Target: murein L,D-transpeptidase from Corallococcus.

Target sequence: MTAPTARTDAARAVIPSAPLLEHPRFAGSSQLADVMSGATVLGAGSRGDGLLAVQGALLAMGFALYGGADGRYGPDTARALRNFQVHAGLRSSGVLDAATLRALEALAPAPGSRGQSRALPSPFYAGQKVRVVIALREHRTFLFDPLGQLVDIFPNAVGTAATPTHPGLKVVRAKLDQVATEDAGARLWNDRHVFGARLLDLSWADGHRSGEEMHGTSAPALLGGDVSHGCIRHANEDILVLHDALAVGDRIAVVETLQDPHLGVPVTVG

Starting minibinder sequence: MKYSQDDLDYAEFLVEKFLTQYNEGTAEELSGFTDEDVEKALALFDAFEEAEKNHPDDDELADKLIEETLELFKEIEERR

All structures described here, and all gains, losses and ties in binding, were computed rather than measured.

## Candidate 1: Y10R

After Y10R, the predicted affinity was far lower than that of the starting design, which remained the reference. On binder helix 1, Y10 had rested against target L176, A180 and A184, with hydrogen bonds to target R187 and the A184 backbone. The arginine variant could not be placed reliably on the target. Losing the ring and bringing a positive charge near R187 were both plausible causes.

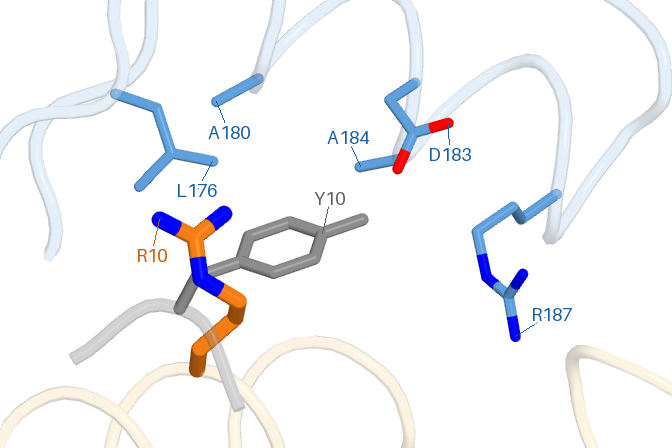
Y10R beside target L176, A180, A184 and R187, with the old side chain in gray, the new one in orange and target residues in blue. In every panel, a dashed line is a polar contact in that particular model; only those that persist from model to model count as bonds in the text.

## Candidate 2: K17T, E24Q and K74D

The K17T, E24Q and K74D mutant showed enhanced predicted binding and became the reference. On binder helix 1, T17 stayed against target L188, traded the lysine's salt bridge with target E213 for a hydrogen bond, and lost a bond to the target G211 backbone. Where binder E24 had only grazed target H229, Q24 hydrogen-bonded to its backbone and met target T163. On binder helix 3, previously unengaged position 74 gained a salt bridge with target R187. Any of these swaps could have supplied the gain.

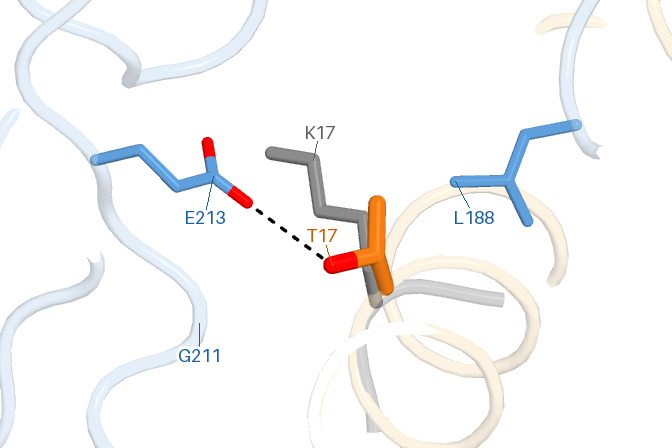
K17T with target L188, G211 and E213.

## Candidate 3: L19R

L19R was flagged as probably binding far more tightly than the reference in the model, and was carried forward. Neither side chain at this helix 1 position held a steady target contact, so direct contacts did not explain the gain. Elsewhere, binder E29 gained a hydrogen bond to target H229, and the backbones of binder S31 and target L188 bonded. Binder Y10 settled against target R187 but lost its bond to A184, while binder F13 and T26 left target L188 and H229, respectively. Arginine may have suited the surface of this acidic binder and shifted how it sat.

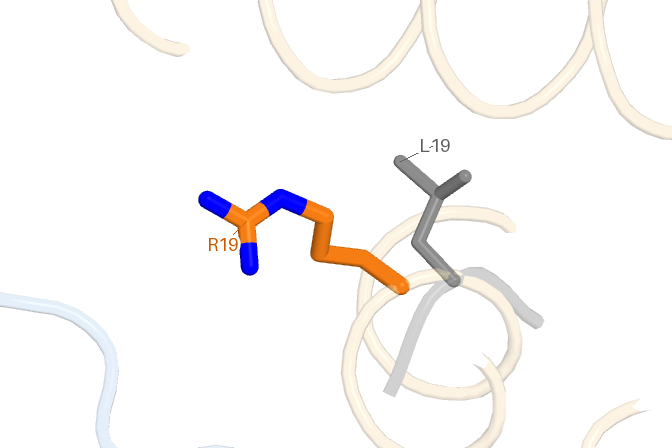
L19R, with no target residue near enough to be drawn.

## Candidate 4: F13Y

Against the target, the F13Y variant was predicted to perform far worse than the reference. Binder F13, on helix 1, had nestled among target L176, A184, F195, L199, D201 and E213. Tyrosine hydrogen-bonded to E213 but lost F195. The new bond probably failed to repay the cost of fitting a hydroxyl into a largely hydrophobic pocket.

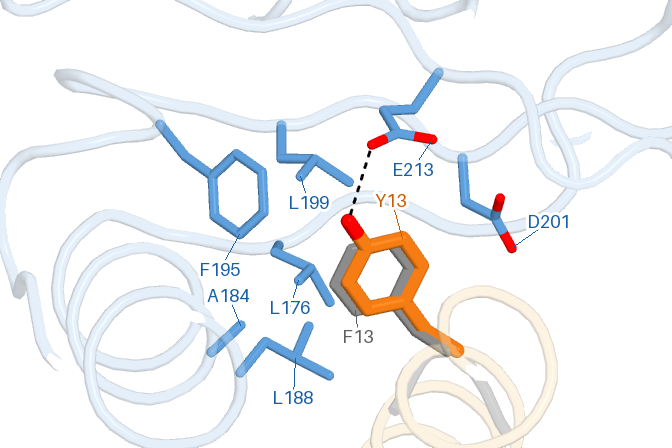
F13Y among target L176, A184, F195, L199, D201 and E213.

## Candidate 5: Q21A and F45Y

After Q21A and F45Y, the computed affinity was about the same, and the reference stood. On binder helix 1, alanine gave up the glutamine's contacts with target W189 and H229. On binder helix 2, Y45 lay against target R209 as phenylalanine had. The Q21 contacts therefore looked dispensable, unless the swaps had offset each other.

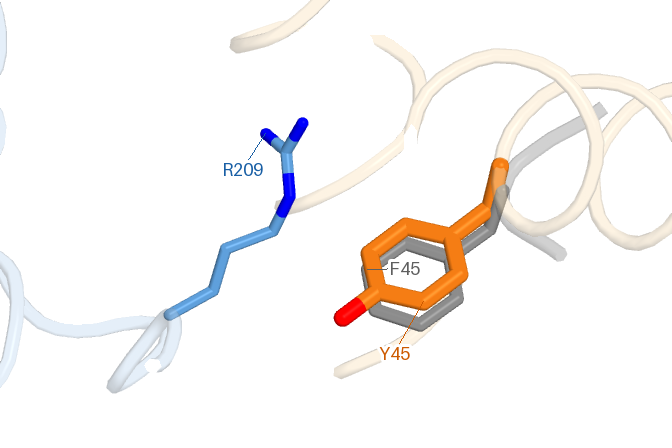
F45Y next to target R209.

## Candidate 6: L14D and L30F

In the L14D and L30F mutant, predicted binding was greatly diminished. Binder L14, on helix 1, had touched target A184, R187 and L188, while L30, in a binder loop, had covered target L188 and W189. No dependable bound arrangement emerged for the variant. Placing aspartate's charge against a mostly nonpolar patch seemed the likelier cause, but neither swap was tested alone.

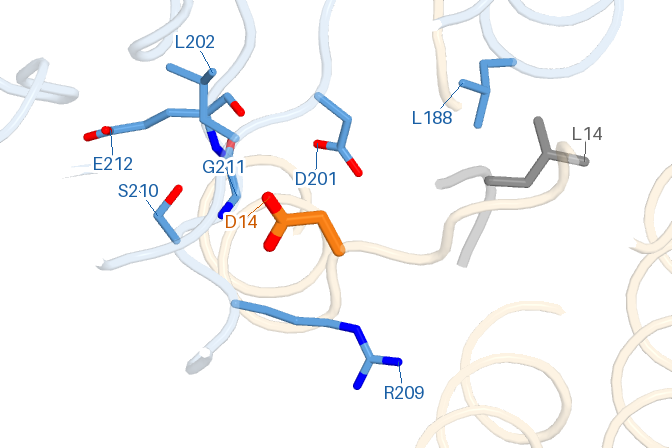
L14D, with the variant laid onto the earlier design's pose and target residues including L188, D201, R209 and G211.

## Candidate 7: T17K, Q21H and Q24G

T17K, Q21H and Q24G together were flagged by the prediction as probably far looser than the reference. Binder K17 regained its salt bridge with target E213 and touched target F195. Binder H21 kept target W189 but lost H229, and G24 shed the glutamine's contacts with target T163 and H229. Packing around binder Y10 and F13 also thinned. Glycine may have destabilized helix 1, or lysine may have crowded its neighbors; the restored salt bridge did not rescue the combination.

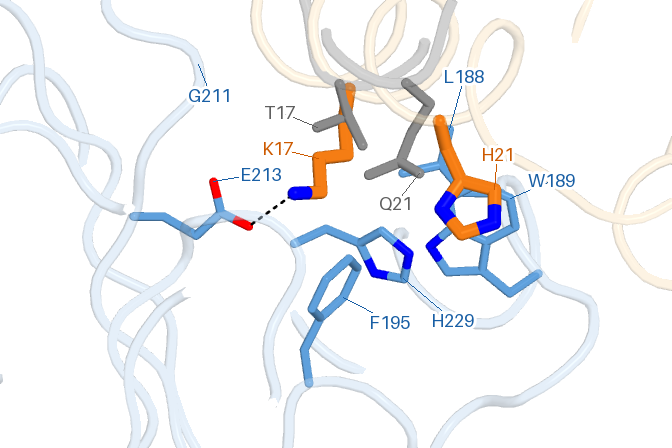
T17K and Q21H with target L188, W189, F195, E213 and H229.

## Candidate 8: E16D and F18V

The E16D and F18V variant was predicted to outperform the reference against the target, and replaced it. Both swaps lay on binder helix 1. The shorter D16 stayed against target R209 and lost contact with target G211, yet remained near the like charge of target D201. Binder V18 just brushed target L188, where F18 had made no lasting contact. Farther away, binder R80 gained a hydrogen bond to target N190. These changes did not clearly explain the improvement or assign it to either swap.

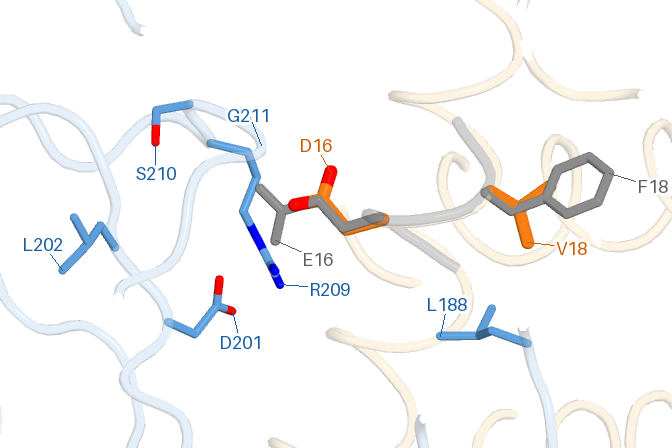
E16D and F18V with target L188, D201, R209 and G211.

## Candidate 9: L30G

After L30G, the modelled affinity was lower than the reference's. The binder's loop leucine had lain across target L188 and W189, whereas glycine scarcely reached W189. Binder F13 gained target L188 but lost F195, and binder Y10 and E29 lost some packing. Removing hydrophobic cover and making the loop more flexible were both likely costs.

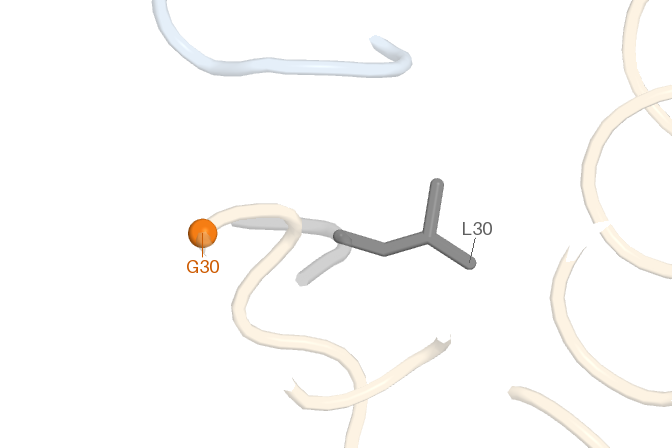
L30G, with the old binder laid onto the new pose and no target residue close enough to be drawn.

## Candidate 10: F13W and E77D

The F13W and E77D mutant had diminished predicted binding. Binder W13 kept the phenylalanine's partners, added target L188 and hydrogen-bonded to target E213. On binder helix 3, D77 retained the salt bridge with target R187 but not the packing. Binder Y10 lost target A180 and R187 while gaining a hydrogen bond to D183. The bulkier ring may have displaced Y10, although the shorter acid could also have loosened the hold on R187.

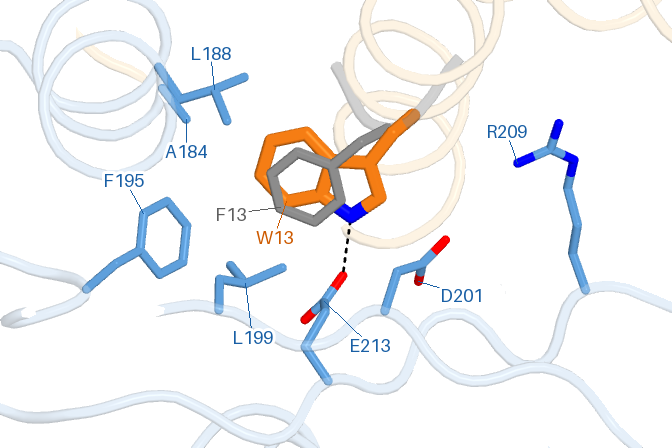
F13W among target A184, L188, F195, L199, D201 and E213.

## Candidate 11: L30M

L30M came out as probably indistinguishable from the reference in predicted binding, and was not kept. Methionine covered target L188 and W189 as leucine had. Nearby binder E29 and S31 lost contacts, while binder F13 gained target L188. A flexible hydrophobic side chain of similar size apparently served the loop equally well.

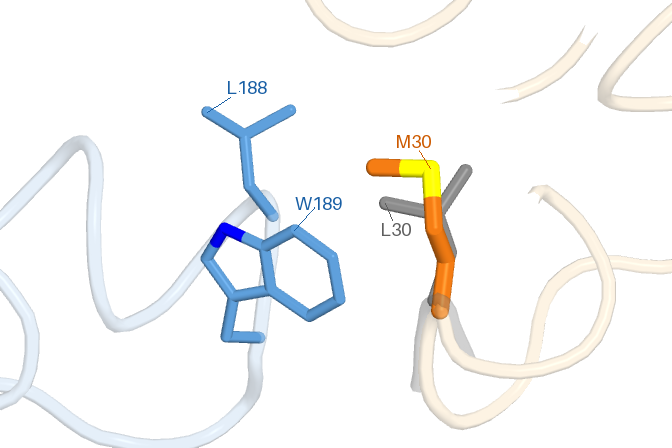
L30M against target L188 and W189.

## Candidate 12: R19I

Against the target, the R19I variant performed worse than the reference in the prediction. Binder R19 had skimmed target R209 and G211, while isoleucine made no stable contact. The salt bridge from binder E49 to target R209 disappeared, along with some packing by binder Y10 and E29. Arginine had now beaten both leucine and isoleucine here, suggesting an indirect benefit from a long, charged side chain.

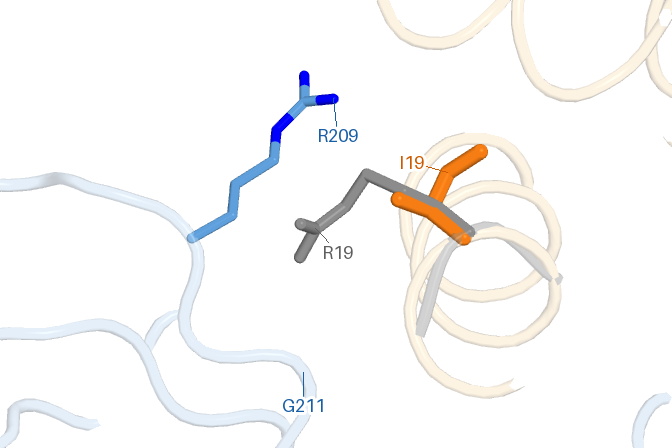
R19I near target R209 and G211.

## Candidate 13: E12Q, L30W and F73M

After E12Q, L30W and F73M, the expected affinity was lower than the reference's. On binder helix 1, Q12 still touched target R173 and R209, but a hydrogen bond to R173 replaced the salt bridges to both. In the binder's loop, W30 kept target W189, and on its helix 3, M73 kept target R187, but both lost target L188. Weaker charge pairing and poorer cover of L188 could each have contributed.

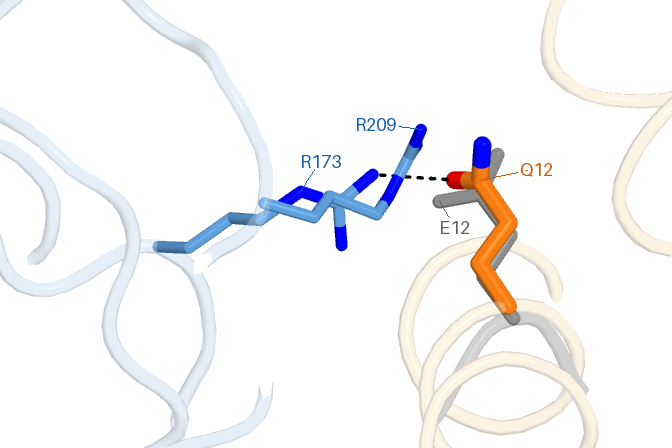
E12Q with target R173 and R209.

## Candidate 14: Q24T

In the Q24T mutant, predicted binding was preserved, and the reference stayed. On binder helix 1, threonine still met target T163 but lost the hydrogen bond to the target H229 backbone. Binder R80 also lost its hydrogen bond to target N190. Neither bond appeared essential.

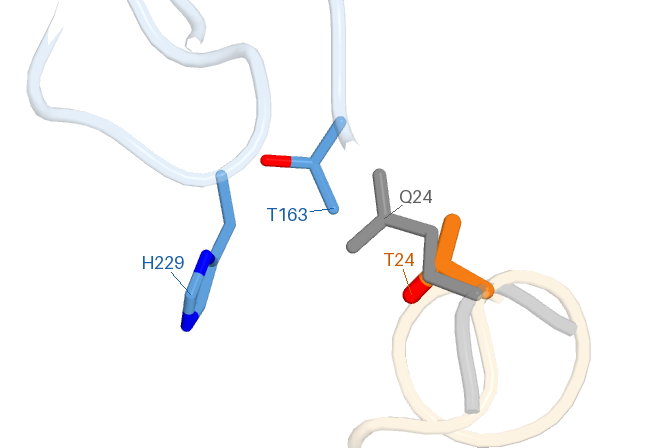
Q24T with target T163 and H229.

## The resulting design and the target's preferences

Candidate 8 was the best overall, with far better predicted binding than the start and a confidently modelled interface. It carried E16D, K17T, F18V, L19R, E24Q and K74D.

Final sequence: MKYSQDDLDYAEFLVDTVRTQYNQGTAEELSGFTDEDVEKALALFDAFEEAEKNHPDDDELADKLIEETLELFDEIEERR

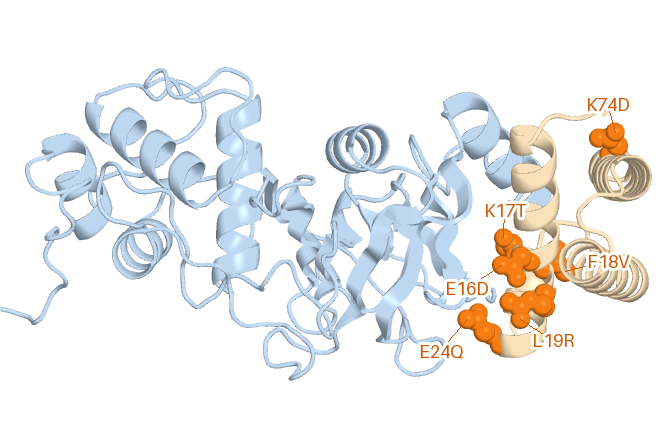
The whole final complex, with the target in pale blue, the binder in pale orange and side chains that differ from the start as orange spheres.

The predictions favored a largely hydrophobic center on binder helix 1: tyrosine at 10 against target A180, A184 and R187, phenylalanine at 13 in the pocket lined by target L176, F195 and L199, and leucine at 14 beside target L188. Leucine or methionine at binder position 30 extended that cover across target L188 and W189.

Around this center, the favored design paired acids with target arginines: binder E12 with R173 and R209, E52 with R173, E49 with R209, and D74 and E77 with R187. Arginine was preferred at binder position 19 despite little direct contact, and either glutamine or threonine suited position 24. Binder D16, T17, V18 and D74 were supported only as parts of combined swaps.

The predictions argued against arginine at binder position 10, tyrosine at 13, leucine or isoleucine at 19 and glycine at 30. Binder Q12, W13, D14, G24 and aromatic residues at 30 were less certain liabilities, having appeared only in combinations that fared worse. An added hydrogen bond or salt bridge to target E213 was no guarantee of tighter predicted binding when the packing around binder Y10 or F13 suffered.